# Side-chain swaps in a minibinder for a DUF1214 domain-containing protein

The target is a bacterial DUF1214 domain-containing protein.

Target sequence: MGFYGADYRRRAIIAMTGTGANLPKDSIYAPAFVDSGERLLTGAHDYLLHFNKGELPPVDAFWSITVYNERGYLAENPAHRYAISPHLDELNYNSDGSLDILIGTSVPSKIAASNWLPAPEGPFNLILRMYWPKDQVLNGAWLPPAILRI

Starting binder: SEEEFKKAAEKNAQELKDLFSGFPDSGAKYKKYYLDIYEEFKDKMPQDILARILNQLIDEAKEIVRVLEAEKAAQ

All structures and binding effects described here, however plausible, are computed predictions rather than measurements.

## Lys29Tyr, Tyr30Glu, Ile49Arg and Leu57Met

How do these swaps in binder helices 2 and 3 compare with the starting design?

Result: The variant ranks better and becomes the reference, the design on which further swaps are made. Binder Tyr29 trades lysine's salt bridge with target Asp89 for hydrogen bonds to Asp89 and Arg81. Binder Glu30 leaves target Leu88 and hydrogen-bonds to the backbone of Tyr82 and Ala83. Where isoleucine only grazed the target, binder Arg49 pairs with its Asp26 and rests on its Trp132, despite the like charge of target Lys25 nearby. Binder Met57 still meets target Phe62. No single swap can take the credit.

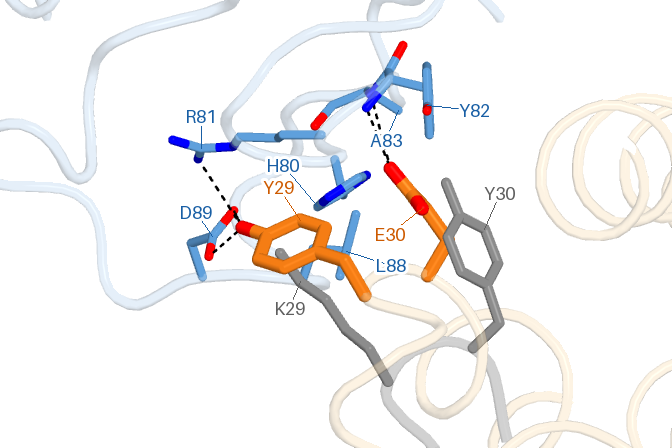
Lys29Tyr and Tyr30Glu, with old side chains in gray, new ones in orange, and target residues including Arg81, Tyr82, Leu88 and Asp89 in blue. These views use one predicted model apiece and draw its polar contacts as dashes; the description keeps to bonds found in a majority of the models.

## Met57Leu

What happens when position 57 in binder helix 3 returns to leucine?

Result: The modelled interaction gets stronger, and this variant is the new reference. Methionine touched target Phe62, whereas leucine reaches both Phe62 and Tyr131. Binder Ile53 also regains contact with target Phe62. The branched side chain probably fits these aromatic rings more snugly.

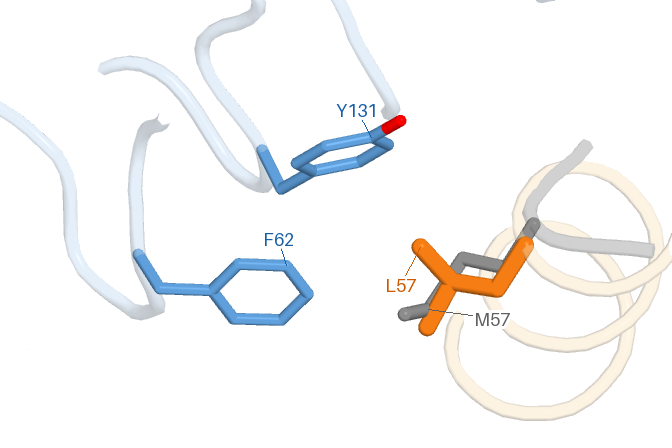
Met57Leu beside target Phe62 and Tyr131.

## Phe5Leu, Gly27Ala, Tyr29Lys and Gln56Pro

What comes of these swaps across all three binder helices?

Result: This variant ranks far lower, so the reference stays. Binder Gln56 hydrogen-bonded to target Asn22 and Ser27, while proline merely sits against Thr19 and Asn22. Proline also lacks a backbone NH and may distort helix 3. Binder Lys29 pairs with target Asp89 but approaches the positive Arg81. Binder positions 5 and 27 make no lasting target contact before or after.

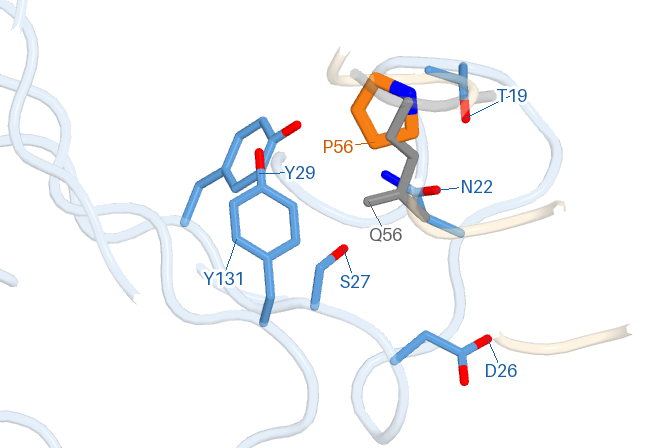
Gln56Pro with target Thr19, Asn22, Ser27 and Tyr131.

## Phe41Leu and Glu71Gln

How does the binder respond to losing a ring in helix 2 and a charge in helix 3?

Result: It ranks much worse, and neither swap is kept. Binder Leu41 still meets target Ala61 and Phe62 but no longer His87. Binder Gln71 preserves the hydrogen bonds to target His80 and Tyr82, though its packing against His80 goes. Binder Ile53 loses target Phe62. Looser packing may contribute, but these changes look modest for so large a drop.

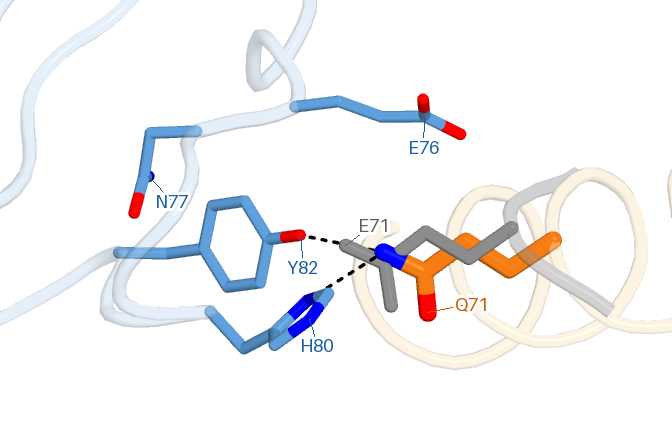
Glu71Gln among target Glu76, Asn77, His80 and Tyr82.

## Tyr29Glu, Tyr33Asp, Gln56Asp and Glu71Gln

What if three binder positions turn acidic while position 71 turns neutral?

Result: The modelled interaction gets much weaker, and the reference stands. Binder Glu29 gives up target Leu88 and lies near Asp89, where repulsion is likely. Binder Asp33 lacks tyrosine's contact with target Phe62. Binder Asp56 loses target Ser27 but hydrogen-bonds to the target's Asn22, Tyr29 and Tyr131. The cost of partly burying new charges may outweigh those bonds.

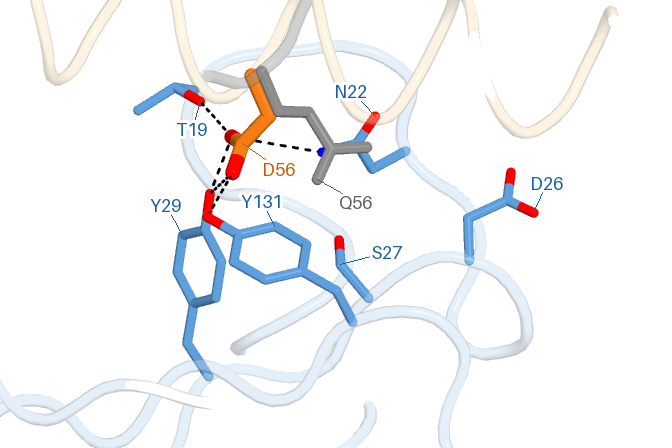
Gln56Asp with the target's Asn22, Ser27, Tyr29 and Tyr131.

## Ala28Leu, Lys32Thr, Val67Ala and Ala70Gly

How does the binder fare with one side chain enlarged and three shortened?

Result: It ranks far lower and is set aside. Binder Leu28 gains target Tyr82, while binder Ala67 loses that ring and touches target Tyr73 and Leu74. The faint contacts of binder positions 32 and 70 disappear. Threonine and glycine favor helices less than the residues they replace, so helices 2 and 3 may also be less stable.

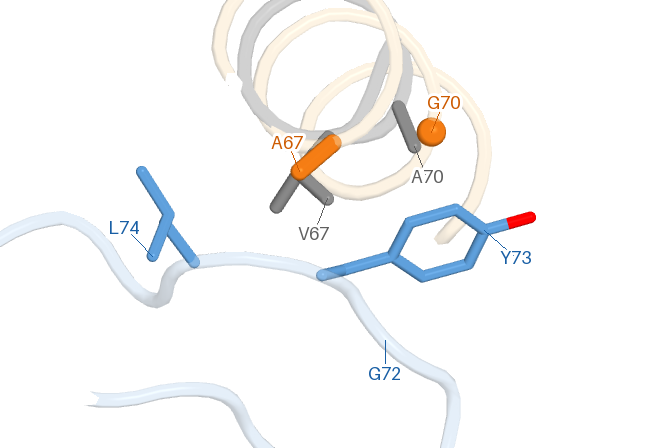
Val67Ala and Ala70Gly near target Gly72, Tyr73 and Leu74, with the old binder overlaid on the new pose.

## Glu40Tyr and Arg52Asn

What follows when neutral residues replace these charges in binder helices 2 and 3?

Result: The pair ranks far worse and is dropped. Binder Glu40 hydrogen-bonded to target His87, but tyrosine finds no stable partner. Binder Arg52 lay against target Leu23 and formed a salt bridge with Asp26; the shorter asparagine offers only a hydrogen bond to Asp26. Either loss could matter.

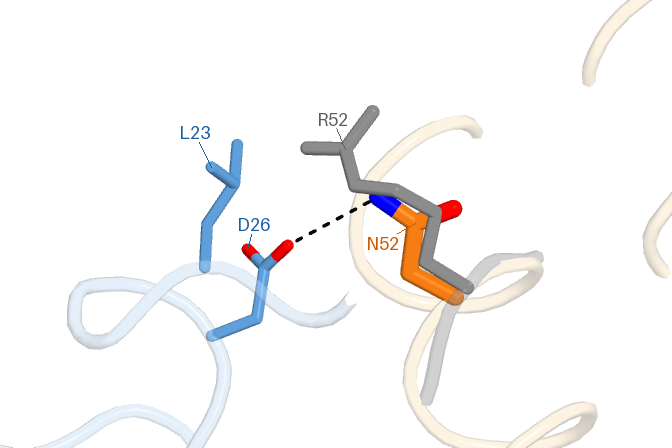
Arg52Asn beside target Leu23 and Asp26.

## Tyr29Leu

Does it matter whether position 29 in binder helix 2 is aromatic or aliphatic?

Result: The ranking is essentially unchanged, and the reference keeps tyrosine. Leucine covers target Leu88 as tyrosine did and also touches Arg81. The ring therefore seems dispensable here.

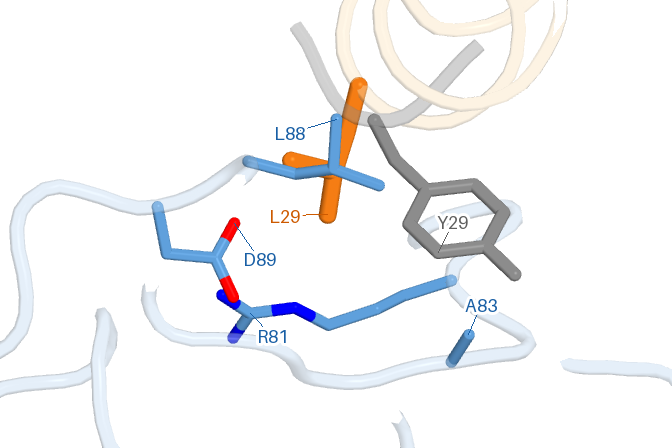
Tyr29Leu with target Arg81, Ala83, Leu88 and Asp89.

## Ala28Glu, Phe41Asn, Val67Ala and Glu71Gln

Where do these swaps in helices 2 and 3 leave the binder?

Result: It ranks much lower, and none is carried forward. Binder Phe41 nestled against target Ala61, Phe62 and His87, whereas asparagine only brushes Ala61. Binder Ala67 keeps target Tyr82 but loses Leu74. Binder Gln71 retains its partners and adds a hydrogen bond to the target's Asn77 backbone, while binder Glu28 stays clear. Reduced nonpolar packing is a plausible cause.

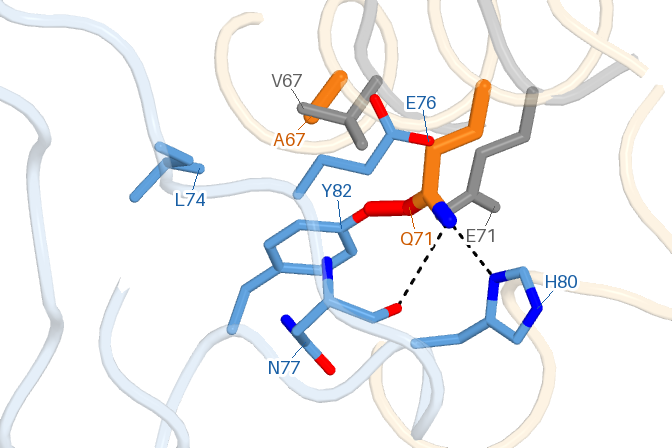
Glu71Gln and Val67Ala with target Leu74, Asn77, His80 and Tyr82.

## Tyr29Phe, Met45Phe, Arg52His and Glu60Ala

What is the effect of changing binder helices 2 and 3 and the loop between them?

Result: The variant ranks far worse and is discarded. It cannot be placed reliably on the target, so its contacts are unknown. In the reference, binder Tyr29 and Met45 touch target Leu88 and Trp132, and binder Arg52 and Glu60 form salt bridges with target Asp26 and Arg129, respectively. Removing those complementary charges may be part of the problem.

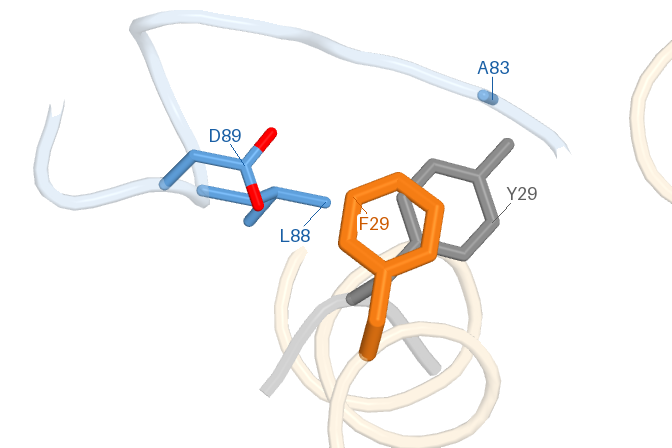
Tyr29Phe with target Ala83, Leu88 and Asp89.

## Phe41Leu, Lys44Phe, Pro46Phe and Gln56His

How do two phenylalanines in the binder's loop fare alongside swaps in the flanking helices?

Result: Together they rank far lower, leaving the reference in place. No trustworthy pose emerges, so only the old contacts offer clues. Binder Pro46 rested on target Trp132, which binder Lys44 skimmed. The swaps could disturb that loop, the packing at binder position 41, or the hydrogen bonds of binder Gln56 to target Asn22 and Ser27.

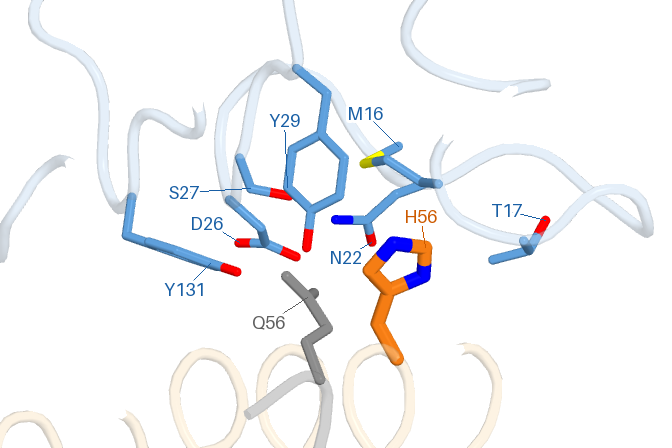
Gln56His with target Asn22, Asp26, Ser27 and Tyr131.

## Lys32His, Phe41Ser, Glu63Arg and Val67Leu

What does this combination, including a charge reversal in binder helix 3, do?

Result: It ranks much worse and is not adopted. Its position on the target is too uncertain to read new contacts. Previously, binder Glu63 hydrogen-bonded to target Tyr68 and shared target Leu74 with binder Val67, while binder Lys32 was marginal. Larger residues may crowd the Leu74 patch, and serine is unlikely to fill the space of binder Phe41.

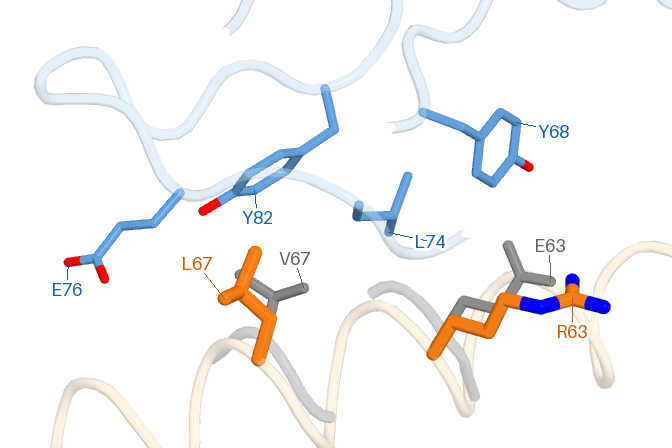
Val67Leu and Glu63Arg with target Tyr68, Leu74, Glu76 and Tyr82.

## Phe41Arg and Ile64Val

What if binder helix 2 gains a positive charge and a helix 3 side chain is trimmed?

Result: The modelled interaction becomes far weaker, so the reference holds. Binder Arg41 touches target Ala61 and hydrogen-bonds to its backbone, but abandons Phe62 and His87. Binder Val64 keeps target Leu74 and loses Tyr82. Both swaps remove contact with target rings, which may explain the decline.

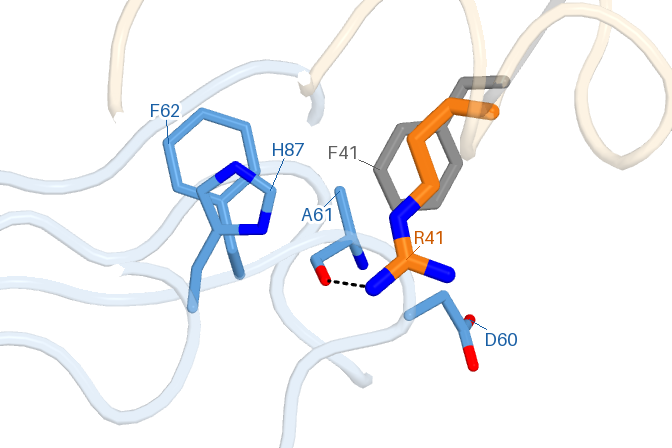
Phe41Arg near target Asp60, Ala61, Phe62 and His87.

## Ala28Gly and Glu30Tyr

How does the binder rank with a glycine in helix 2 and tyrosine back at position 30?

Result: It ranks higher, and both swaps enter the reference. Binder Glu30 had no persistent contact in the outgoing reference. Tyrosine lies against target Tyr82 and Leu88 and hydrogen-bonds to the backbone of His80 and Tyr82. A ring tipped with a hydroxyl seems suited to this mix of nonpolar surface and accessible backbone. Binder position 28 stays off the target, although an indirect contribution from glycine remains possible.

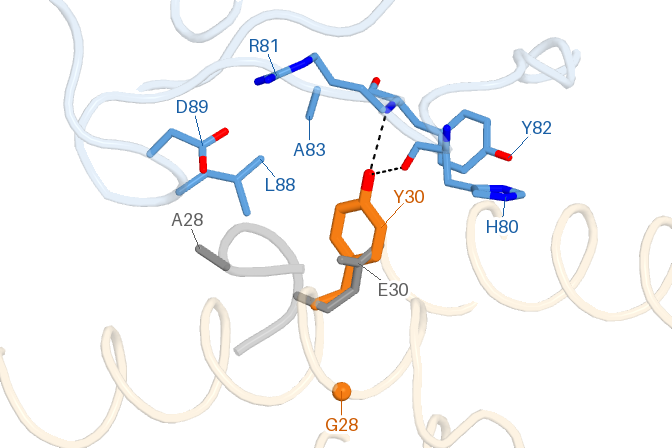
Glu30Tyr and Ala28Gly with target His80, Tyr82 and Leu88.

## Met45Leu and Arg52Lys

What do conservative swaps in the binder's loop and helix 3 change?

Result: The variant ranks far lower, and both are dropped. Binder Leu45 still meets target Trp132. Binder Lys52 keeps the salt bridge with target Asp26 but loses Leu23, and binder Ile53 parts from target Asp26. Arginine's broad, flat tip may fit better, though the contacts explain the size of the drop poorly.

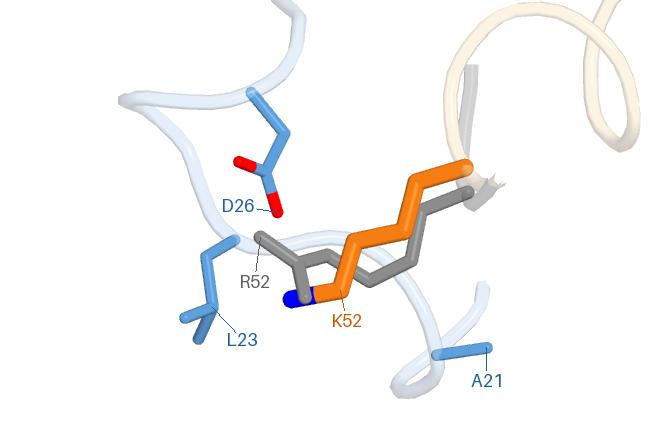
Arg52Lys beside target Ala21, Leu23 and Asp26.

## Tyr29Lys and Phe41Gln

What happens when flexible polar residues replace two rings in binder helix 2?

Result: The variant ranks about level with the reference, which is retained. Binder Lys29 keeps target Leu88 but loses Asp89. In this reference, binder Phe41 contacts only target Ala61, and glutamine does the same. Position 41 apparently needs no ring in this setting, unless the swaps offset each other.

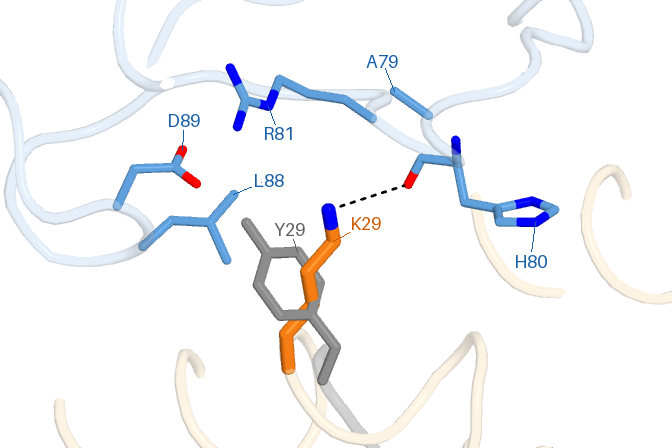
Tyr29Lys with target Arg81, Leu88 and Asp89.

## Tyr29Trp, Tyr30Gln, Ile37Met and Ile53Met

How does the binder respond to replacing two tyrosines and two isoleucines?

Result: The modelled interaction gets much weaker, and the reference is unchanged. The binder shifts on the target. Its Trp29 moves from target Leu88 and Asp89 to Arg81, Tyr82 and Ala83, while its Gln30 loses all of tyrosine's contacts. Both methionines still reach target Phe62, but binder positions 33, 37 and 40 lose target His87. Helix 2 thus appears less well seated.

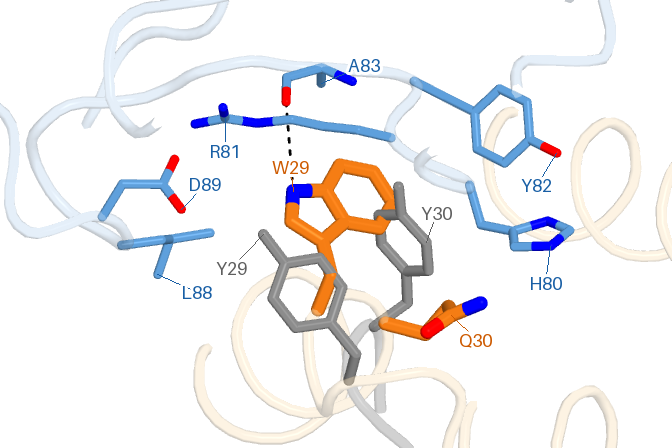
Tyr29Trp and Tyr30Gln among target Arg81, Tyr82, Ala83 and Leu88.

## Phe41Leu and Leu57Trp

What comes of a smaller residue in binder helix 2 and a bulkier one in helix 3?

Result: This pair ranks far worse and is not kept. Binder position 41 still touches target Ala61, and position 57 still meets target Phe62 and Tyr131. Binder Ile53, however, loses target Phe62. Tryptophan may crowd its neighbor, but the contacts do not settle the cause.

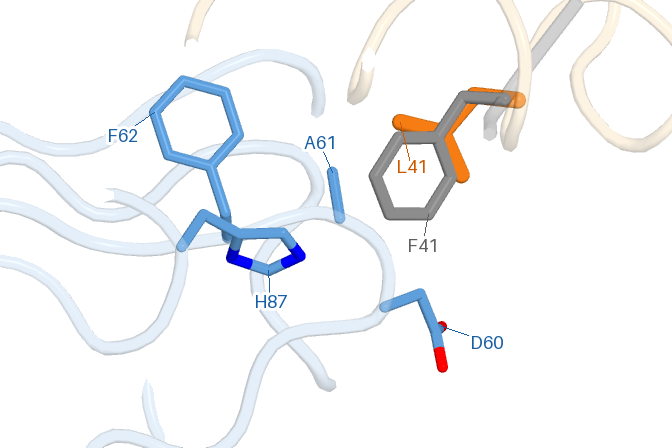
Phe41Leu near target Asp60, Ala61, Phe62 and His87.

## Ala28Gly, Lys29Tyr and Ile49Arg together

The best design overall is the reference produced by Ala28Gly and Glu30Tyr. It ranks far better than the start, and its interface is predicted with confidence. Because positions 30 and 57 revert, its net changes are Ala28Gly, Lys29Tyr and Ile49Arg.

Final binder: SEEEFKKAAEKNAQELKDLFSGFPDSGGYYKKYYLDIYEEFKDKMPQDRLARILNQLIDEAKEIVRVLEAEKAAQ

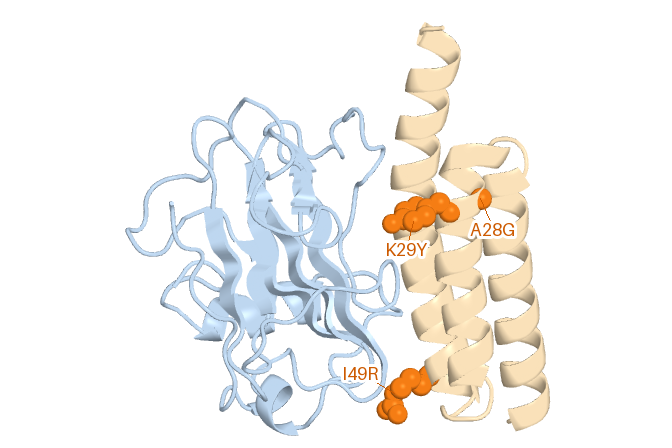
The final complex, with the target in pale blue, the binder in pale orange and side chains that differ from the start as orange spheres.

## What the predictions favor against this target

On binder helix 2, the predictions favor Tyr30, which combines packing with hydrogen bonds to the backbone of target His80 and Tyr82. Binder Tyr33, Ile37 and Glu40 surround target His87. Binder position 29 tolerates tyrosine, leucine or, in one pairing, lysine, all touching target Leu88. Phenylalanine is the safest choice at binder position 41, though glutamine is tolerated alongside Lys29 and no swap there is tested alone.

On binder helix 3, the clearest preference is leucine over methionine at position 57, joining Ile53 against target Phe62 and Tyr131. The favored design also offers Arg49 and Arg52 to target Asp26, the Gln56 amide to target Ser27, and nonpolar Val67 to target Leu74 and Tyr82. Binder Glu63 hydrogen-bonds to target Tyr68, and binder Glu71 to target His80 and Tyr82. In the loop, binder Met45 and Pro46 cover target Trp132.

The predictions discourage proline within binder helix 3, an acid beside target Asp89, shortening binder Arg52 or Val67, and tryptophan at binder position 57. Each warning comes from combined swaps, so the blame on any one residue remains an inference.